# A minibinder against a PfkB family carbohydrate kinase

The surface this binder covers is an exposed β-strand edge, with short helices and loops near the N-terminus on one side and a longer, largely nonpolar helix on the other. It belongs to a PfkB family carbohydrate kinase from Alphaproteobacteria. All structures and effects on binding here come from prediction, so they are presumably reasonable guesses, but nothing has been measured.

Target sequence: MLNPAPARALHPSIFKHVDVLIPNESELRILLGLKPDDPSPSRDLAIRLRRLGVGTVVVTLGREGVLILSDEHDLHIRAPEVAVVDTTGAGDAFCSGFAVALAEGKSIPEAARYGTLCGSWACTKLGVVPSLGRRHEIEAFAKEIQ

Starting binder, 83 residues: SDEELIEVLEEIIEVVPDNSPEEVVKAAKELAERHPGVLQAEESKGRYVLIIFVNGVSKFVLVKKAKPQDIYDLLKAIVEDLR

At the start, the binder's third strand pairs with target D19–I22. Its first two strands cover the target helix at C95–E104, and its third helix lies against target H11, I14 and H17.

## Trial 1: S58P, L74F, A77L

With S58P, L74F and A77L in place, predicted binding is far weaker than for the starting design. No reliable complex emerges, so the new contacts are unknown. Proline cannot reproduce the serine's hydrogen bond to the backbone of target I22, and the other changes add bulk near target H17. Either could matter.

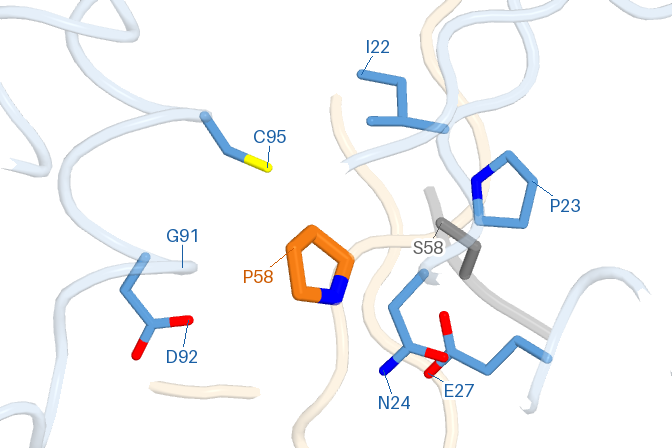
S58P laid onto the earlier pose near target I22, E27 and C95, with the old side chain gray, the new one orange and target residues blue. The close-ups each come from a single predicted structure, whose polar contacts are dashed; a bond that most other predictions lack is treated as absent in the text.

## Trial 2: E42W, S58Y, V61K

For the E42W, S58Y, V61K variant, binding probably deteriorates sharply, and again the binder finds no convincing placement. Binder V61 lay against target V20 and I22, where a charged lysine would be costly to bury. The two new aromatics may also crowd the interface.

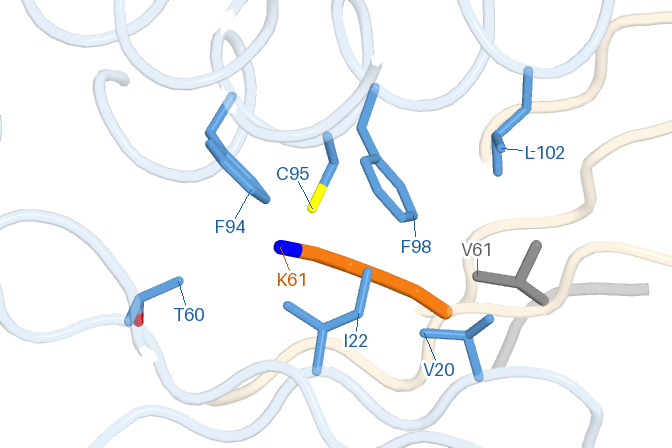
V61K laid onto the earlier pose, with target V20, I22, F98 and L102.

## Trial 3: K59L, F60I, A77L

The K59L, F60I, A77L variant's affinity is estimated to be higher than that of the running best. The contacts suggest that the third strand slips by one residue. Binder I60 inherits V61's backbone hydrogen bonds to target D19 and V20, and nestles against V20, I22 and F98. Binder L59 takes over F60's place on target V18 and L21, giving up the lysine's salt bridge to E27, while binder L77 reaches target S13 and I14.

Aliphatic side chains now meet nonpolar patches on both faces of the paired strands, which plausibly outweighs the lost salt bridge. All three changes are carried forward.

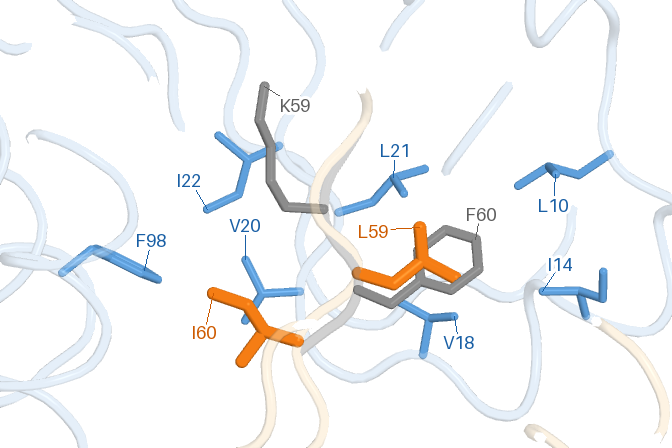
F60I and K59L with target V18, V20, L21, I22 and F98.

## Trial 4: E42D, S58N, L59F

The predicted outcome for E42D, S58N and L59F, against the running best, is a large loss. Binder E42 lay across target A99 and V100, whereas the shorter aspartate only grazes V100. Binder N58 keeps the backbone bond to target I22, and F59 adds target L10 to the leucine's contacts. Lost cover on the target helix may contribute.

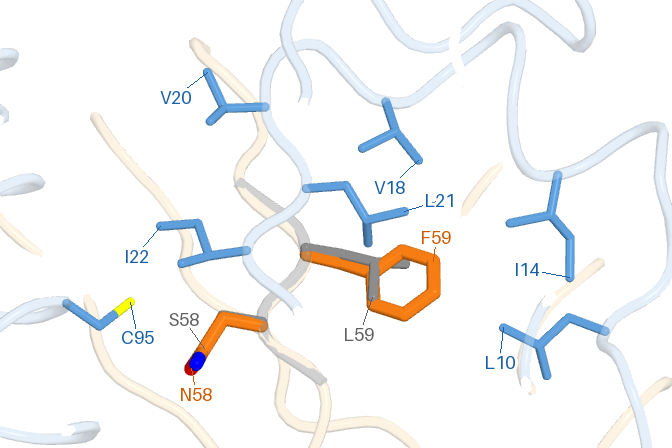
L59F and S58N with target L10, V18, L21, I22 and C95.

## Trial 5: G56K, V57K, L62V

G56K, V57K and L62V are called much worse by the prediction. Binder V57 sat among target L21, P23, E27 and L31, but lysine merely brushes E27 and I30, forming no salt bridge. Binder K56 adds nothing, and V62 loses the leucine's backbone bond to target D19. The paired strand seems to loosen at both ends.

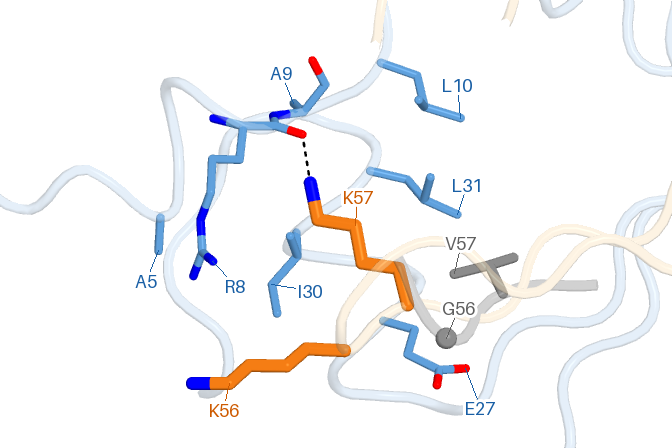
V57K and G56K with target L10, E27, I30 and L31.

## Trial 6: E42A, K65G, L74F

Given E42A, K65G and L74F, the binder is expected to bind much less strongly. Binder A42 still meets target A99 and V100, F74 adds target V18 to H17, and position 65 has no stable partner either way. Contacts fade elsewhere, including binder I78 with target I14, but no single cause stands out.

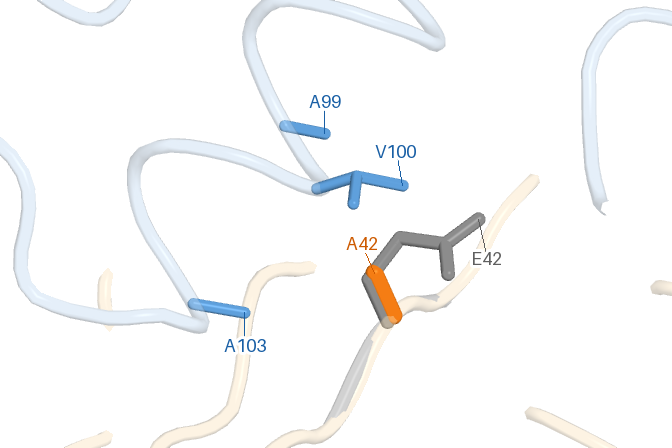
E42A with target A99, V100 and A103.

## Trial 7: Q40R, N55H

With Q40R and N55H in place, modelled binding is stronger than for the running best. Binder R40 keeps a hydrogen bond to target S96 and adds one to S131. Binder H55 trades the asparagine's bond to the backbone of target R8 for light contact with P6 and E27. Arginine's reach and extra donors offer the likelier explanation, though neither change is tested alone. Both are kept.

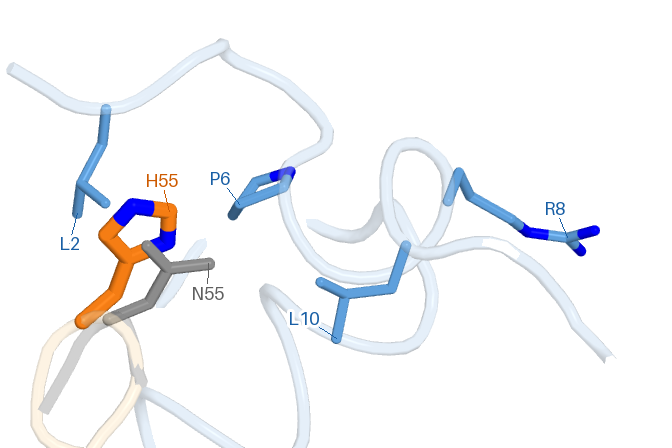
N55H with target P6, R8 and L10.

## Trial 8: P17K, E42A, L74F

For the P17K, E42A, L74F variant, binding probably deteriorates severely. Binder A42 stays on target A99 and V100, and F74 again adds target V18. Binder position 17 lies in a loop with no lasting target contact, so the contacts leave this result unexplained.

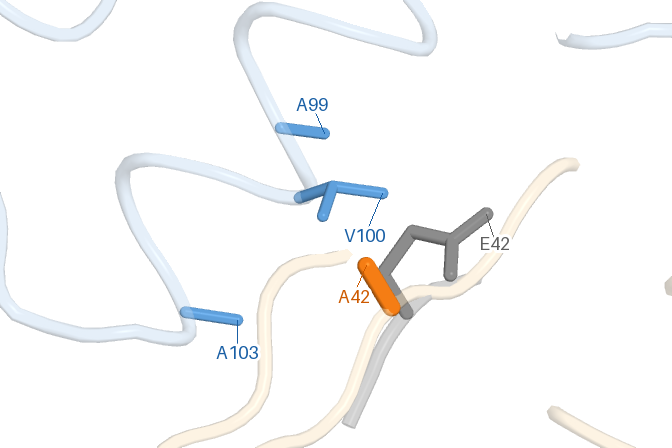
E42A beside target A99, V100 and A103.

## Trial 9: V61A, L74F, D81T

The V61A, L74F, D81T variant's affinity is estimated to be far below that of the running best. Binder position 61 stays marginal, and F74 meets only target H17, as leucine did. Binder T81 exchanges target I14 for L10, while L77 loses target S13, hinting that the third helix sits less well.

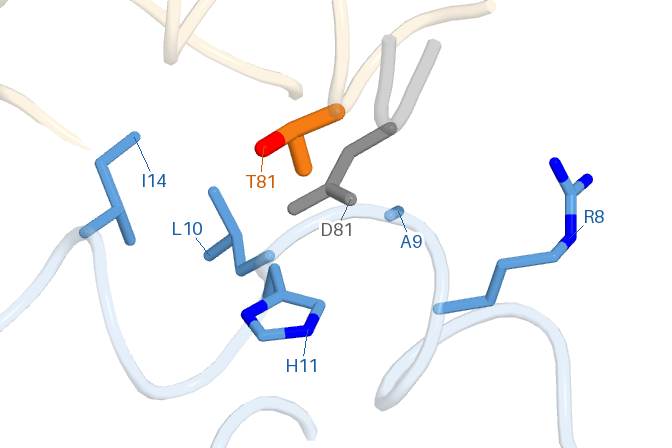
D81T with target R8, L10, H11 and I14.

## Trial 10: L59G, D73N, L74D

The computed outcome for L59G, D73N and L74D is a heavy loss. Glycine strips the binder's cover from target V18 and L21, and neighbouring I60 loses its backbone bond to target D19. Binder N73 drifts out of contact. Binder D74 gains a hydrogen bond to target H17, probably poor compensation for the missing nonpolar contact.

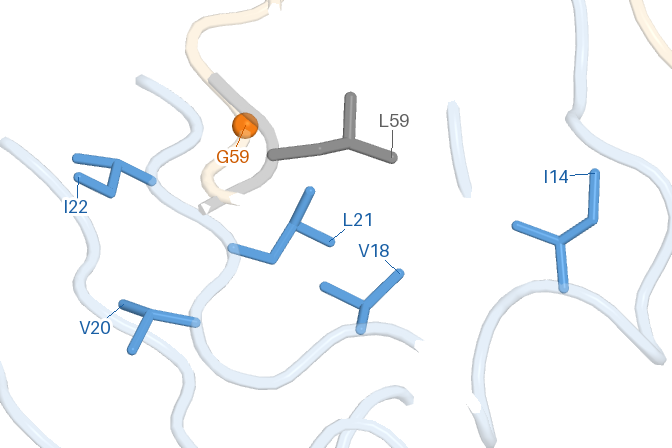
L59G with target I14, V18 and L21.

## Trial 11: E42A, L74F

E42A with L74F is called worse in the model. Binder A42 retains target A99 and V100, and F74 gains target V18, but L77 loses target I14. Alanine may cover the helix less fully than glutamate. Trial 8 differs only by P17K and falls further, suggesting that the proline helps indirectly, perhaps by stiffening the binder's loop.

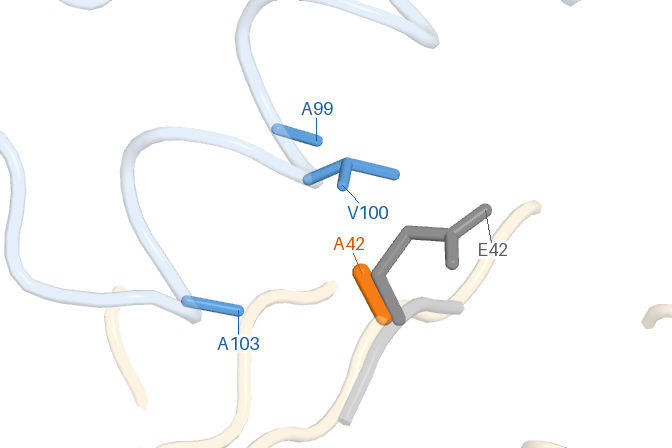
E42A facing target A99, V100 and A103.

## Trial 12: E7R, K64N

Carrying E7R and K64N, the binder is expected to bind about as strongly as the running best. Neither position engages the target before or after, which fits the result, although binder I51 loses touch with target C95. The changes are not kept.

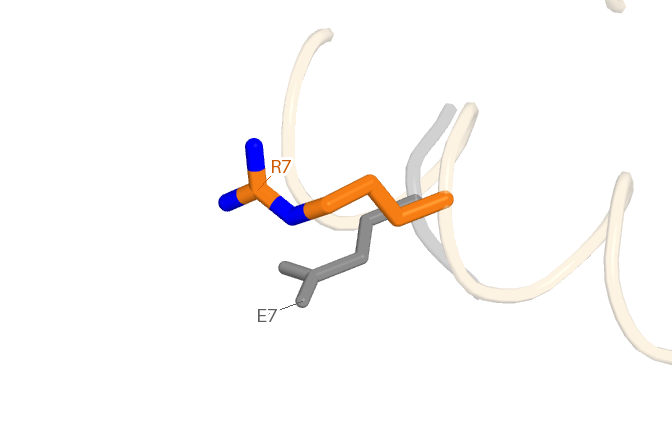
E7R, with no target residue close enough to draw.

## Trial 13: L59V, D81G

With L59V and D81G in place, predicted binding is far weaker than for the running best. The shorter binder V59 holds target V18 but misses L21. Binder G81 gives up target H11 and I14, and I78 also leaves I14. Both changes remove contact, and glycine may additionally fray the helix.

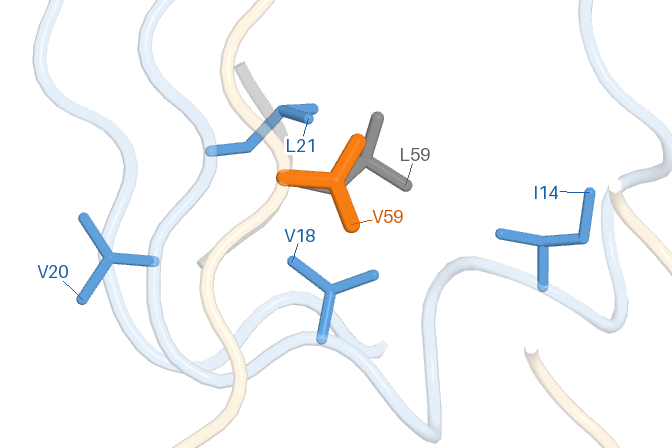
L59V with target V18 and L21.

## Trial 14: I60K, L62F

For the I60K, L62F variant, binding probably deteriorates drastically, and no trustworthy complex is obtained. Binder I60 occupied the nonpolar patch of target V20, I22 and F98, so lysine likely repeats the problem suspected for V61K in trial 2. Binder F62 may also be too bulky beside target D19 and L102.

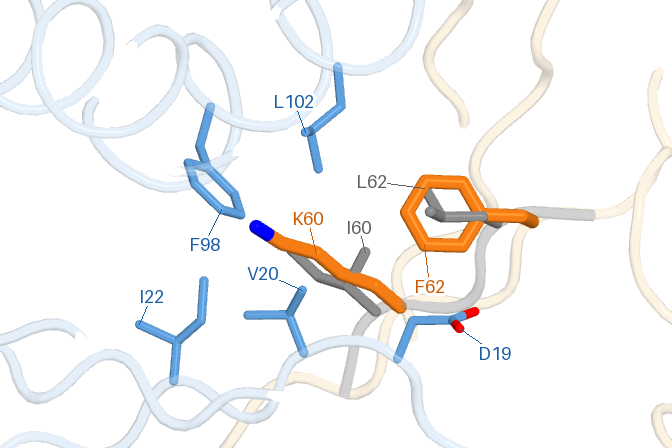
I60K and L62F laid onto the earlier pose, with target D19, V20, I22, F98 and L102.

## Trial 15: R47S, V49I, H55Y

The R47S, V49I, H55Y variant's affinity is estimated to be much lower than that of the running best. Binder R47 stretched across target A103, E104 and G105, while serine reaches only A103. Binder I49 loses target A99, as does E42, and I51 loses target C95. Binder Y55 picks up target L10, but the sheet appears to lift off the target helix.

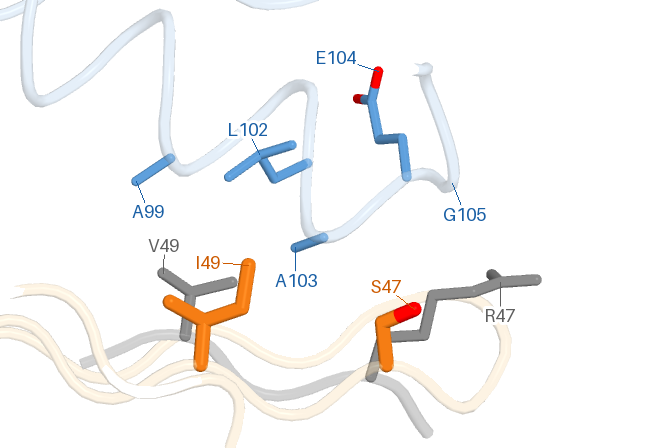
V49I and R47S with target A99 and L102–G105.

## Trial 16: I51F, L59E, V61A

The modelled outcome for I51F, L59E and V61A is a large loss. The strand appears to slip back to its starting register: binder E59 now bonds to the backbone of target I22, and A61 to V20. Glutamate plausibly avoids the leucine's nonpolar site on target V18 and L21, leaving a mere alanine against V20. Binder F51 adds target I22, but V57 loses target L21 and P23.

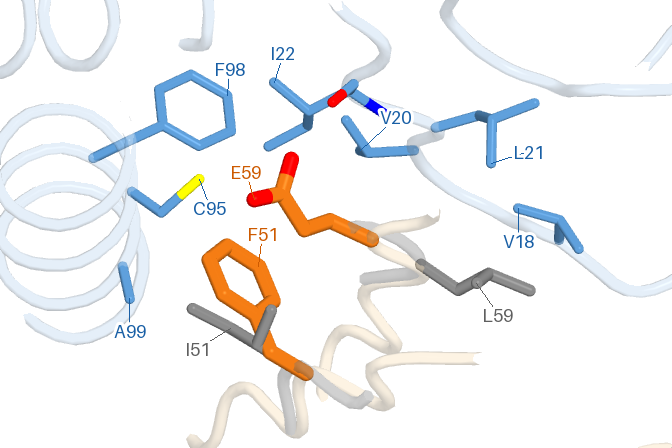
L59E and I51F with target V18, L21, I22, C95 and A99.

## Trial 17: R40N, G56A, I78F

R40N, G56A and I78F are called far worse by the prediction, which settles on no dependable arrangement. Asparagine may be too short for the arginine's bonds to target S96 and S131. Alanine could strain the binder's turn, and phenylalanine could crowd target I14. These possibilities cannot be separated.

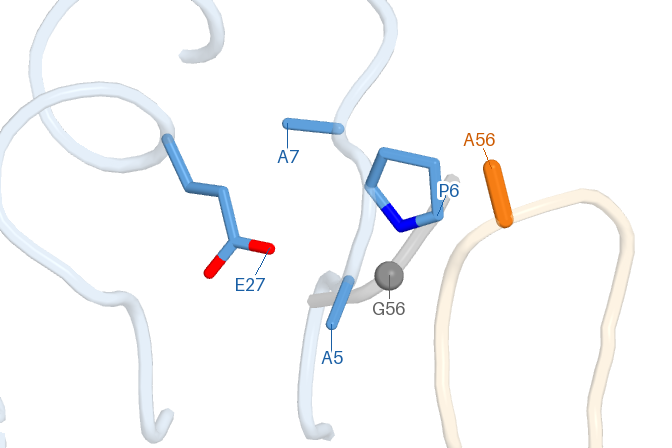
G56A with target A5, P6, A7 and E27.

## Trial 18: V54T, V61I

Given V54T and V61I, the binder is expected to bind less strongly. Both positions are peripheral before and after, with 54 skimming target L10 and 61 skimming target D19. Binder H55 even gains contact with target L10, so the contacts do not account for the decline.

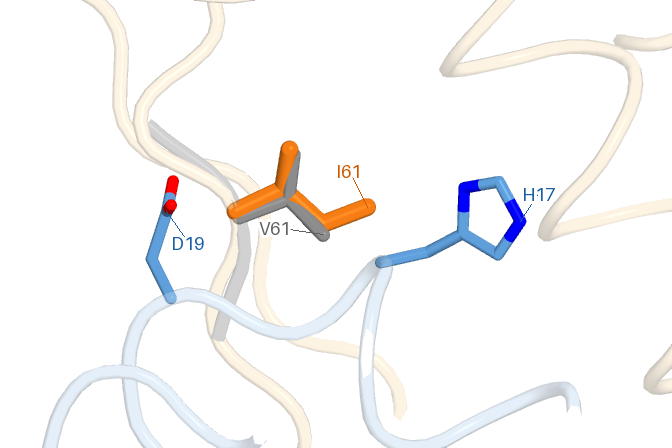
V61I with target H17 and D19.

## Trial 19: S58P, A66H, L74F

With S58P, A66H and L74F in place, predicted binding is stronger than for the running best, and all three are kept. Binder P58 preserves the backbone bond to target I22, necessarily through its carbonyl, and its ring adds target C95. Binder H66 hydrogen-bonds to target D19, where alanine had no partner. Binder F74 spreads from target H17 onto I14 and V18, while L77 leaves I14.

S58P and L74F also appeared in trial 1, and the shifted strand may now accommodate proline. Every earlier variant with F74 was predicted to lose, so its own contribution remains uncertain.

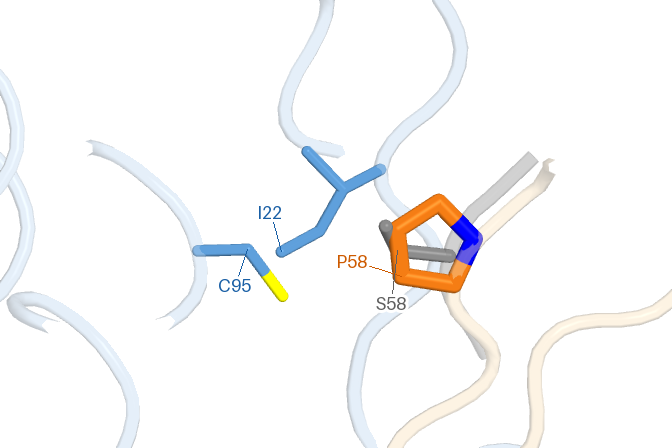
S58P with target I22 and C95.

## The final design

The trial 19 variant is the best overall, with a confidently modelled interface and predicted binding far stronger than at the start. It carries Q40R, N55H, S58P, K59L, F60I, A66H, L74F and A77L.

Final sequence: SDEELIEVLEEIIEVVPDNSPEEVVKAAKELAERHPGVLRAEESKGRYVLIIFVHGVPLIVLVKKHKPQDIYDFLKLIVEDLR

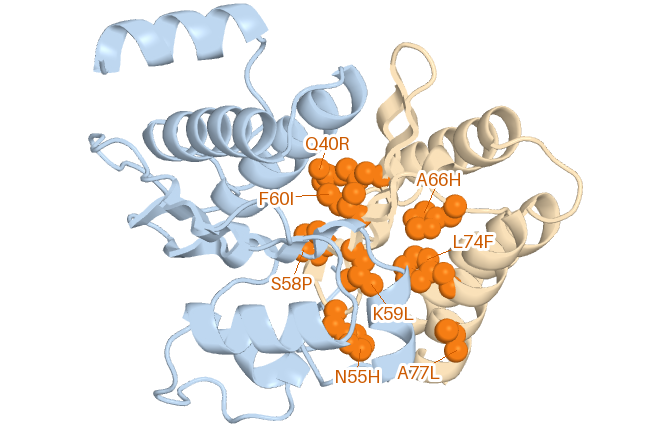
The whole final complex, with the target pale blue, the binder pale orange and side chains that differ from the start as orange spheres.

## What this target wants

The predictions favor a binder strand paired with target D19–I22 and nonpolar on both faces. Binder V57 covers target L21 and P23, P58 meets I22 and C95, L59 covers V18 and L21, and I60 meets V20 and F98. Binder L62 adds a backbone bond to target D19.

Along the target's C95–E104 helix, they favor compact hydrophobes at binder 49 and 51, with long side chains at 42 and 47. Around target S13–V18, they favor nonpolar residues at binder 74, 77 and 78. Polar partners suit the rim: in the final model, binder R40 forms a salt bridge with target D92, K65 and H66 engage target D19, and D81 pairs with target R8.

The predictions argue against charge at binder 57, 59 or 60, replacing L59 with something smaller or bulkier, shortening 40, 42 or 47, and replacing D81. Because the changes came in groups, these preferences are inferences, and one that disappoints in one strand register may still suit another.